# Side-chain changes in an antibody Fv modelled against a bacterial N-acetyltransferase domain

The binder covered a surface of loops, strands and helix ends on a bacterial N-acetyltransferase domain-containing protein, where aromatic and proline residues lay alongside charged ones. The binder was an antibody Fv, with heavy (HC) and light (LC) chains numbered sequentially.

Target: MEVLLQCKPFQDFSPFELYDNLRLRSDVFVMEQNCVFLDLDNKDQFCHHVLLYQNGVLEASARIVPPGVSYAEASIGRVVTSKVVRGTGLGKQLMQASIDHCQKLFGPGPIKIGAQVYARKFYENLGFEQAGDVYDEDGIDHIHMIRR

Starting design: VH: EVQLQQSGPELVQPGASVKISCKTSGYNFTYMFLHWVKQSHGKSLEWIGGIVILVGKASYKQSFKDKATLTVDKSSSTAYMELNSLTSEDSAVYYCATHSFRYWGQGTLVTVSA VL: DILLTQSPAILSVSPGERVSFSCRASQSIEKYLHWFQQRINGSPRLLIEYAKYALSGIPSRFSGSGSGTDFTLTINSVESEDIADYYCQQSEILRLTFGSGTKLEIK

Predicted structure:
């Protein structure tokens, strides 16, 4: 079992890597979660993308959003894992790598996320704290969380 | 260690323009976000705007949209703010700061002589 | 834009006294309120982020509290080095705003 984590800016994607990443997001958000929304929001071009491959197959992905784009804070979003790697601890590895790269890219500072409420405990174990009330986004309850 | 070094004081005439620099070190400039803040003598701090350096996208407080222009030079790790059509109301100290406000420049005094 | 109103404008206290700074927002900013110190001829210095979290190196006599619209910065026992202007700042929305400031004087 081989796991490969990569972090690259949008400009470094090959067309096939880009397609695979967007396909994974579509498979999870649209097909699995039934969340119909404009996933391609013109922010991906400004992001670094954290990609987790298992045995050569892209199985998890996140994007690192610069400060001033979504929030005043730096952010991590579009966090997806396939069913193949879900519950294996690889989602935590993806997020830890995303946090590490976020700090490498932007220096010391807070990270803000919009997390689905069901994942609150997962993000709390990574050092995030709830920072706001529950709000609806695309029909799913969310909370903002801050990692200091 | 992140450091922000601003250009020195400016004495300028009304109606002129001035360009203030903020040179960064100790971090990767391309991925920074920088705020610009005005402080008139004896008055509060006022957010002017900020710039996402990777893409050169600036955001401004409404009152500064026609006054200030934020730009960057990635090759020299330097951000700039240009103030146009200067009046005595533009006399102030101007600061640059990182996205979290944990690091600030030393300030640049701009004096618009009557 | 979100208006931040600080009161009072000037606080005059003796060394060792407890002092509190008030900041009120024109609408809820939840916990997205930060406190700065600015000594004469110095740049602003971030003290407290997200209402209550002191940055590394900030003396323990400084503390913050509040949420929603009403926020407080407290110095438990004022020292002479605390002579400064104090500002609150919100980051609830990207168009950031600062409060009017409170000047701390030592008698």
């Amino acid at each position: 079992m081989e796991v490969l984590l990569q972090c690259k800016p949008f400009q470094d994607f090959s067309p096939f890597e880009l397609y695979d990443n967007l396909r994974l997001r579509s498979d999870v958000f649209v097909m699995e979660q039934n969340c119909v929304f404009l996933d391609l929001d013109n922010k991906d071009q400004f992001c670094h993308h954290v990609l987790l491959y298992q045995n050569g197959v892209l199985e998890a992905s996140a994007r690192i959003v610069p400060p001033g784009v979504s929030y005043a804070e730096a952010s991590i979003g579009r966090v997806v894992t396939s069913k193949v790697v879900r519950g294996t601890g690889l989602g935590k590895q993806l997020m830890q790598a995303s946090i590490d790269h976020c700090q490498k890219l932007f220096g010391p500072g807070p990270i803000k996320i919009g997390a689905q409420v069901y994942a609150r405990k997962f993000y709390e174990n990574l050092g995030f704290e709830q920072a706001g009330d529950v709000y609806d986004e695309d029909g799913i309850d969310h909370i903002h969380m801050i990692r200091r | 260690e992140v450091q922000l070094q601003q250009s020195g004081p400016e004495l300028v005439q009304p109606g002129a323009s001035v360009k203030i620099s903020c040179k960064t070190s100790g971090y990767n400039f391309t991925y920074m976000f920088l705020h610009w803040v005005k402080q008139s003598h004896g008055k509060s701090l006022e957010w002017i705007g900020g710039i996402v350096i990777l893409v050169g996208k600036a955001s401004y407080k409404q009152s500064f949209k026609d006054k200030a222009t934020l730009t960057v030079d990635k090759s020299s790790s330097t951000a700039y703010m240009e103030l146009n059509s200067l009046t005595s109301e533009d006399s102030a100290v101007y600061y640059c700061a990182t996205h979290s406000f944990r690091y600030w420049g030393q300030g640049t005094l701009v004096t618009v002589s009557a | 834009d979100i208006l931040l109103t600080q009161s009072p404008a000037i606080l005059s206290v003796s060394p060792g006294e407890r002092v509190s700074f008030s900041c009120r927002a024109s609408q809820s900013i939840e916990k997205y309120l930060h406190w700065f110190q600015q000594r004469i001829n110095g740049s602003p210095r971030l003290l407290i982020e997200y209402a209550k979290y002191a940055l590394s190196g900030i003396p323990s006599r400084f503390s913050g509290s509040g949420s929603g619209t009403d926020f407080t910065l407290t110095i438990n026992s004022v020292e002479s080095e605390d002579i400064a202007d104090y500002y609150c700042q919100q980051s609830e929305i990207l168009r950031l705003t600062f409060g009017s400031g409170t000047k701390l004087e030592i008698k």

Every structure and binding outcome here came from prediction, and none from measurement. Each variant was built on and compared with the best design so far, termed the parent. Residues without an HC or LC label belong to the target.

## 1. LC position 91

The first variant had arginine in place of LC Ser91, a CDR-L3 residue that grazed Glu73. With this change, the predicted hold on the target loosened sharply. No reliable pose emerged; despite its complementary charge, arginine was probably too large for the site.

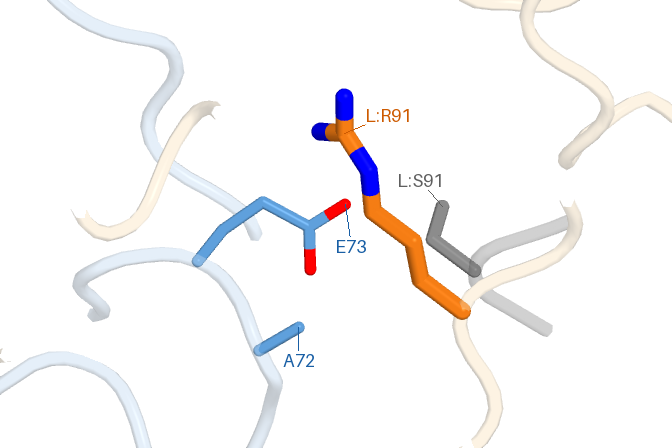
Arginine in place of LC Ser91 near Ala72 and Glu73, with the old side chain gray, the new one orange and target residues blue. Throughout, dashed lines are the polar contacts of just the one model drawn; the text goes by what most predictions agree on, which may be fewer bonds.

## 2. LC position 50

Tryptophan was put in place of LC Tyr50, which hydrogen-bonded to Glu73 from CDR-L2 and packed against Glu73, Pro110, Ile146 and Arg148. The variant was predicted to perform far worse than the parent. Its placement became uncertain, perhaps because the larger ring could not reproduce tyrosine's fit and hydroxyl bond.

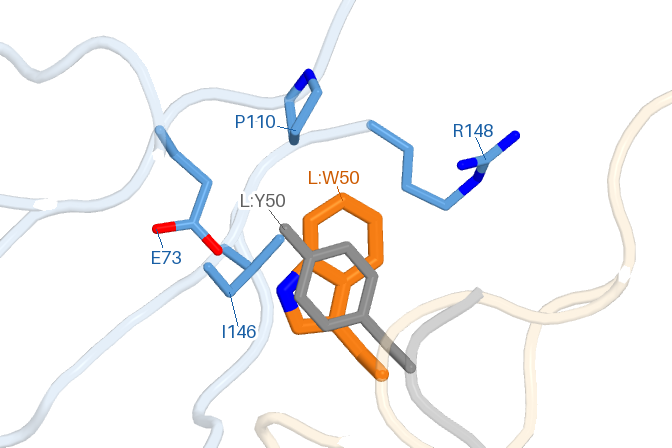
Tryptophan in place of LC Tyr50, with Glu73, Pro110, Ile146 and Arg148.

## 3. HC positions 28 and 31

CDR-H1 received glutamine in place of HC Asn28, which had no stable contact, and aspartate in place of HC Tyr31, which lay against His48, Leu105 and Phe106. Predicted binding became neither stronger nor weaker, and the parent was kept. HC Gln28 remained free, HC Asp31 touched only Leu105, and HC Tyr27 lost its Leu105 packing and its hydrogen bonds to the Leu105 and Phe106 backbone. These contacts seemed dispensable here.

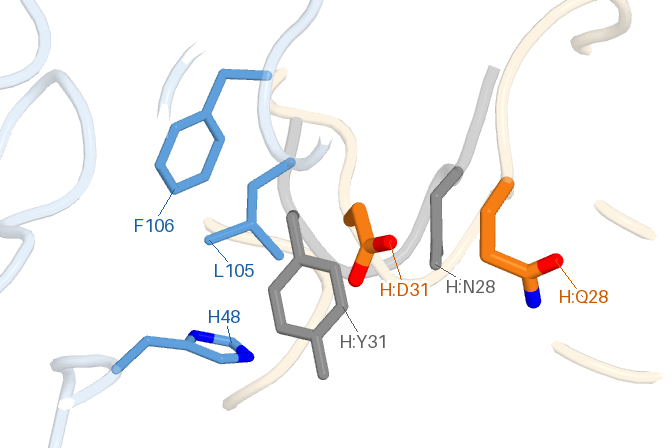
Aspartate in place of HC Tyr31 and glutamine in place of HC Asn28, with His48, Leu105 and Phe106.

## 4. LC position 54

Aspartate was introduced in place of LC Ala54, which brushed Arg148 from CDR-L2. In the model, this appeared to leave the Fv worse at binding. Aspartate likewise only brushed Arg148, forming no salt bridge, so the contacts did not explain the decline.

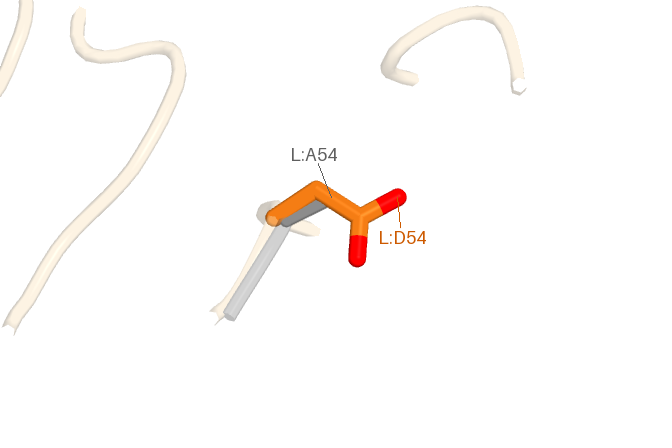
Aspartate in place of LC Ala54, with no target residue near enough to show.

## 5. LC positions 30 and 32

CDR-L1 received asparagine in place of LC Glu30, whose charge lay near Asp133, and phenylalanine in place of LC Tyr32, which packed on Lys112 and Ile146 and hydrogen-bonded to Lys112 and the Ala131 backbone. The pair was predicted to benefit binding, and the variant became the parent. LC Asn30 rested on Gly132, while LC Phe32 packed against Lys112, Ala131, His144 and Ile146. Relieved repulsion or better packing may have outweighed the lost hydrogen bonds, but neither change was tested alone.

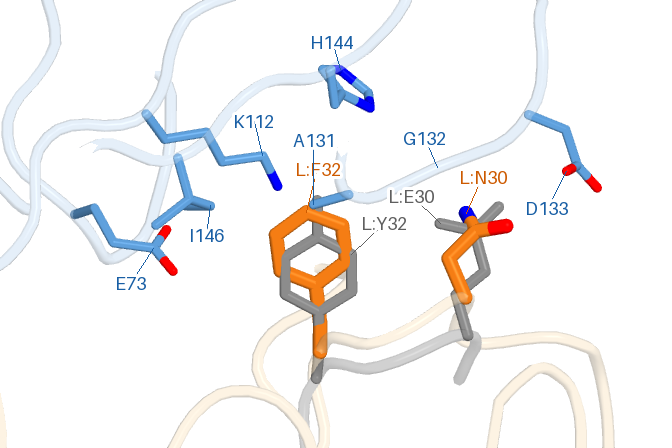
Phenylalanine in place of LC Tyr32 and asparagine in place of LC Glu30, with Lys112, Ala131, Gly132, Asp133, His144 and Ile146.

## 6. HC position 54

Isoleucine was put in place of HC Leu54, a CDR-H2 residue only skimming Phe46 in this parent. The modelled hold tightened, and the change was carried forward. Isoleucine packed against Phe46 and Pro66, its earlier branching apparently suiting this hydrophobic patch. HC Phe33 also reached Ala72, although HC Val52 left Val69 and LC Leu94 left Gly68.

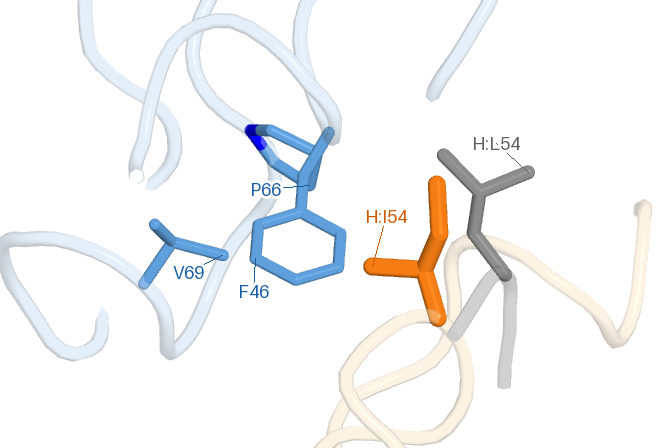
Isoleucine in place of HC Leu54, with Phe46, Pro66 and Val69.

## 7. LC position 50

This variant had aspartate in place of LC Tyr50, the ring contacting Glu73, Pro110, Ile146 and Arg148. Its computed performance fell far below the parent's, and no dependable pose was found. Aspartate presumably forfeited the packing and brought like charge towards Glu73. Taken with the tryptophan result, this suggested a specific need for tyrosine.

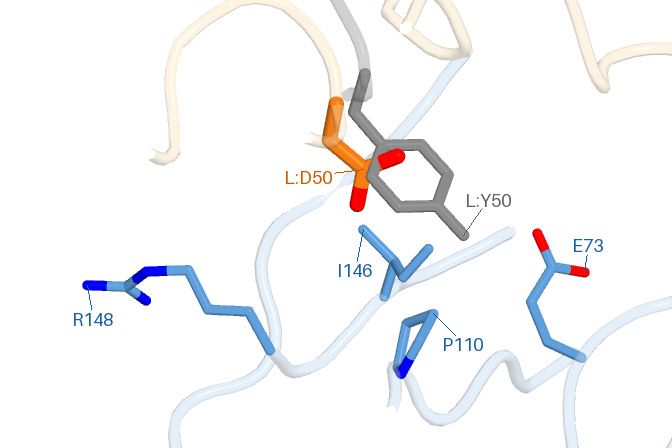
Aspartate in place of LC Tyr50, with Glu73, Pro110, Ile146 and Arg148.

## 8. HC position 100

Threonine was introduced in place of HC Ser100, which made glancing contact with Pro110 from CDR-H3. The expected effect was stronger binding, and the variant became the parent. Threonine packed against Pro110, probably through its extra methyl group, although HC Tyr27 lost a hydrogen bond to the Leu105 backbone.

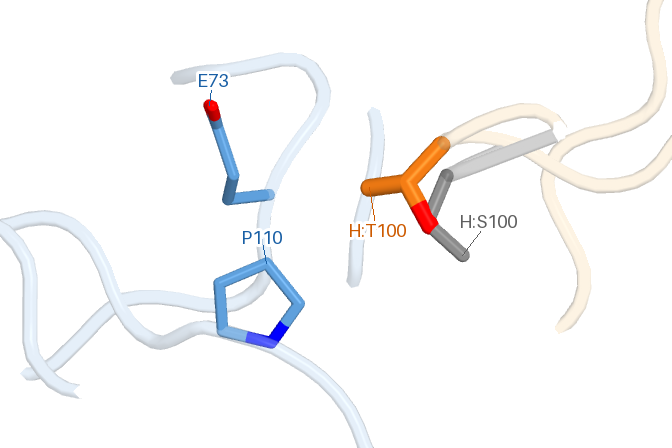
Threonine in place of HC Ser100, with Glu73 and Pro110.

## 9. HC position 55 and LC position 53

Isoleucine in place of HC Val55, which touched Phe46, was combined with phenylalanine in place of LC Tyr53, which hydrogen-bonded to Glu129 and lay against Arg148. The modelled Fv appeared no better or worse at binding, so neither was retained. HC Ile55 additionally reached Val69, and LC Phe53 kept only the Arg148 contact. The effects could have been small or have cancelled.

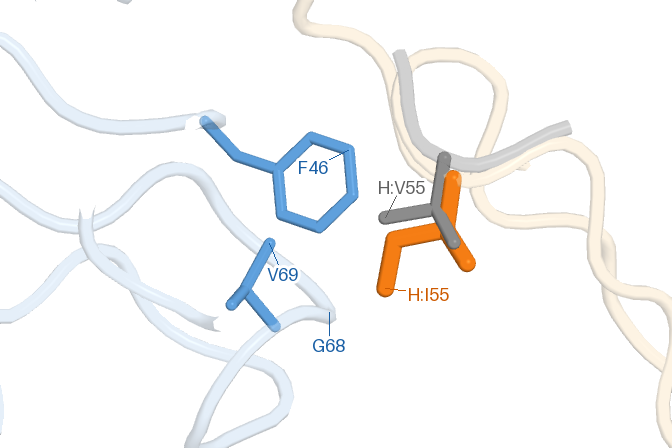
Isoleucine in place of HC Val55, with Phe46, Gly68 and Val69.

## 10. LC position 54

Proline was put in place of LC Ala54, at the fringe of Arg148. The change was predicted to be neutral and was not kept. A hydrogen bond from the backbone to Arg148 appeared without evident benefit. Proline may have been tolerated better than aspartate because it added no charge.

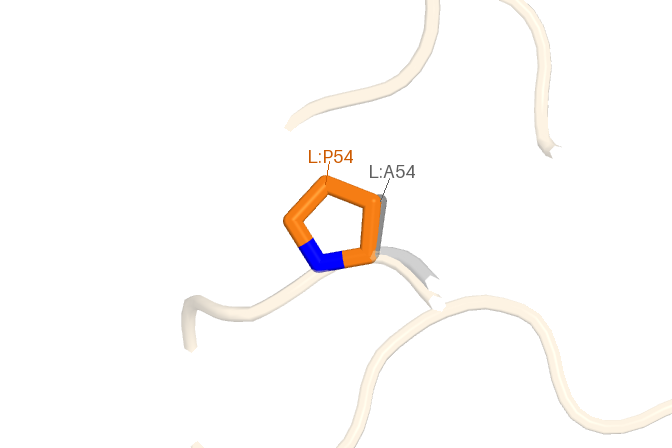
Proline in place of LC Ala54, with no target residue near enough to show.

## 11. HC position 33

Tyrosine was introduced in place of HC Phe33, which packed against Pro67, Gly68 and Ala72 from CDR-H1. The predicted hold loosened. The ring lost Ala72, HC Ile54 lost Phe46 and HC Thr100 lost Pro110. The hydroxyl may have shifted the interface at a cost exceeding the gains: HC Tyr31 reached Leu105, and HC Arg102 hydrogen-bonded to the Pro108 backbone and escaped the like charge of Arg148.

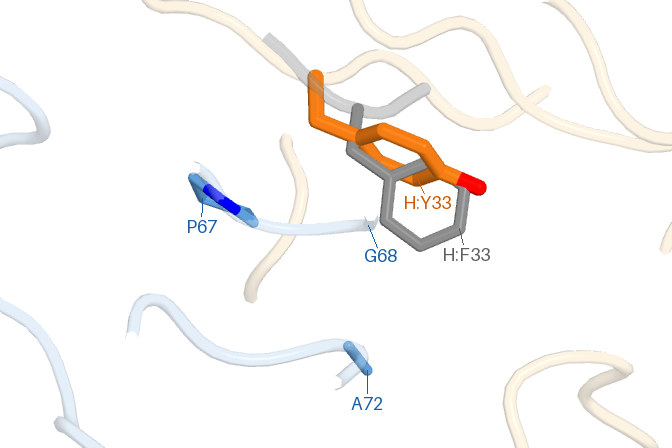
Tyrosine in place of HC Phe33, with Pro67, Gly68 and Ala72.

## 12. HC position 33 and LC position 91

Tyrosine in place of HC Phe33, on the Pro67–Ala72 loop, was now paired with glycine in place of LC Ser91, beside Glu73. The variant was predicted to perform on par with the parent, which was retained. HC Tyr33 kept Pro67, Gly68 and Ala72, LC Gly91 made no lasting contact, and HC Tyr27 lost Gly107. Glycine apparently offset the tyrosine's cost, possibly by allowing the interface more room.

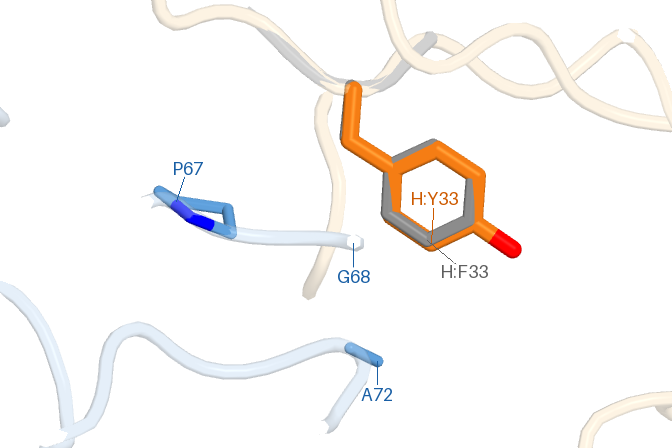
Tyrosine in place of HC Phe33, alongside Pro67, Gly68 and Ala72.

## 13. HC positions 31 and 52

Phenylalanine in place of HC Tyr31, then against His48, Pro66 and Phe106, accompanied threonine in place of HC Val52, which touched Gly68. The likely effect, as computed, was weaker binding. HC Phe31 exchanged Pro66 for Leu105, while HC Thr52 kept Gly68 and hydrogen-bonded to its backbone. Burying a polar group may have cost more than that bond returned, though either change could have been responsible.

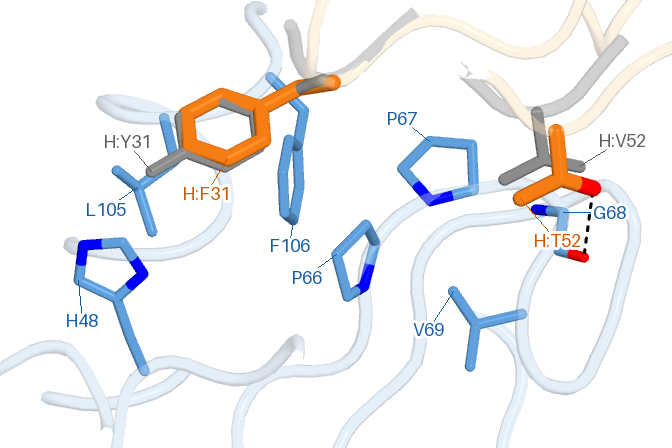
Phenylalanine in place of HC Tyr31 and threonine in place of HC Val52, with His48, Pro66, Gly68, Leu105 and Phe106.

## 14. LC positions 29 and 53

Valine in place of LC Ile29, which had no persistent target contact, was paired with phenylalanine in place of LC Tyr53, the partner of Glu129 and Arg148. In the model, binding appeared no better or worse, and the parent stood. LC Val29 stayed clear of the target, while LC Phe53 packed on Glu129 and Arg148, perhaps compensating for the missing hydrogen bond.

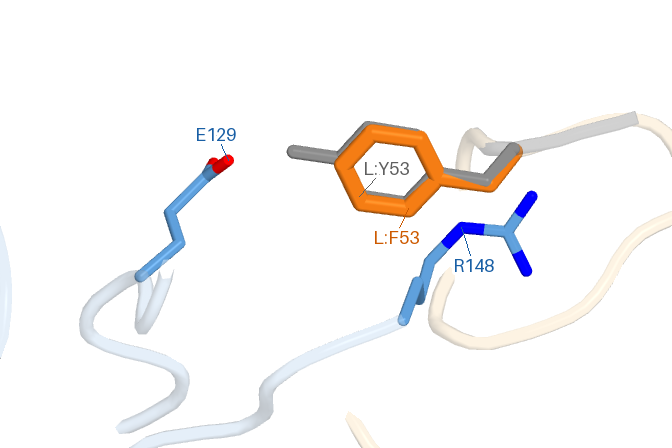
Phenylalanine in place of LC Tyr53, with Glu129 and Arg148.

## 15. HC position 55

Isoleucine in place of HC Val55, next to Phe46, was tested alone. It was predicted to be neutral for binding and was not adopted. It again touched both Phe46 and Val69, suggesting that further hydrophobic contact here added little.

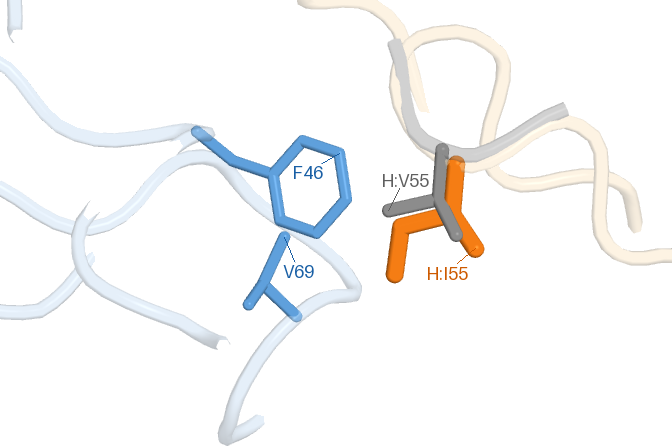
Isoleucine in place of HC Val55, with Phe46 and Val69.

## 16. HC position 99 and LC position 32

Threonine in place of HC His99, which met Pro67 from CDR-H3, was combined with tyrosine in place of LC Phe32, then against Lys112, Ala131 and Ile146. The modelled hold loosened greatly. Both positions kept their packing and LC Tyr32 regained its hydrogen bond to the Ala131 backbone, but LC Tyr50 stopped packing on Glu73. That disturbance may have contributed, although the fall could not be assigned to either change.

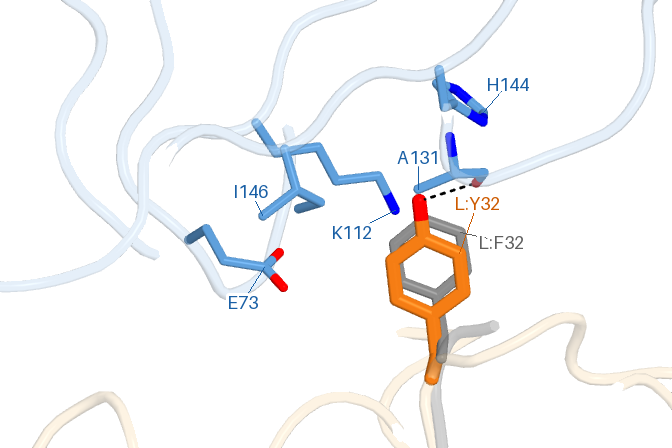
Tyrosine in place of LC Phe32, with Glu73, Lys112, Ala131, His144 and Ile146.

## 17. LC position 53

Phenylalanine in place of LC Tyr53, which hydrogen-bonded to Glu129 and lay on Arg148, was examined alone. Its predicted performance matched the parent's, and it was not retained. The ring packed against both residues, implying that the hydroxyl was dispensable.

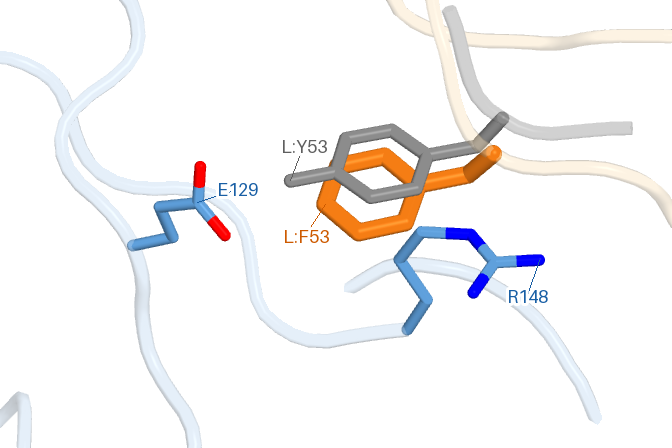
Phenylalanine in place of LC Tyr53, beside Glu129 and Arg148.

## The resulting design and the target's preferences

The best design was variant 8, carrying LC Asn30, LC Phe32, HC Ile54 and HC Thr100. It was predicted to bind far better than the starting Fv, with a confidently modelled interface.

Final design: VH: EVQLQQSGPELVQPGASVKISCKTSGYNFTYMFLHWVKQSHGKSLEWIGGIVIIVGKASYKQSFKDKATLTVDKSSSTAYMELNSLTSEDSAVYYCATHTFRYWGQGTLVTVSA VL: DILLTQSPAILSVSPGERVSFSCRASQSINKFLHWFQQRINGSPRLLIEYAKYALSGIPSRFSGSGSGTDFTLTINSVESEDIADYYCQQSEILRLTFGSGTKLEIK

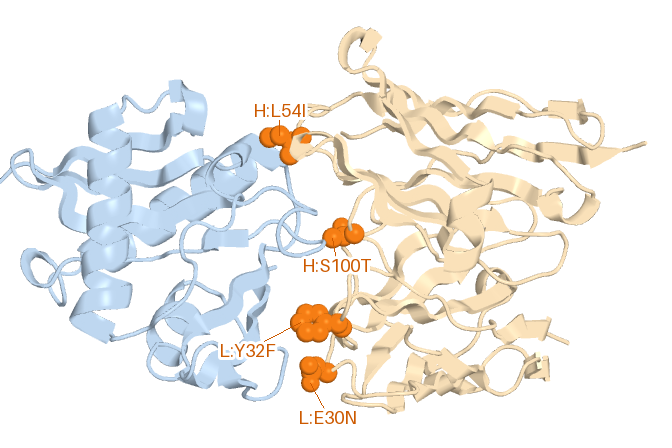
The final complex, with the target pale blue, the binder pale orange and side chains differing from the start as orange spheres.

The predictions favored tyrosine at LC 50, bonded to Glu73 and packed among Pro110, Ile146 and Arg148. They also favored neutral asparagine at LC 30 together with phenylalanine at LC 32, and β-branched side chains on the hydrophobic patches: isoleucine at HC 54 for Phe46 and Pro66, and threonine at HC 100 for Pro110. HC Phe33 and HC His99 covered Pro67. The contacts of HC Tyr27 around Phe106 and the salt bridge from framework LC Glu49 to Arg148 completed the interface, though neither position was varied. LC 53 accepted tyrosine or phenylalanine, and HC 55 valine or isoleucine.

The predictions disfavored tryptophan or aspartate at LC 50, arginine at LC 91, aspartate at LC 54 and tyrosine alone at HC 33, as well as HC Phe31 with HC Thr52 and, especially, HC Thr99 with LC Tyr32. Overall, they favored close packing by uncharged side chains over additional hydrogen bonds or charges.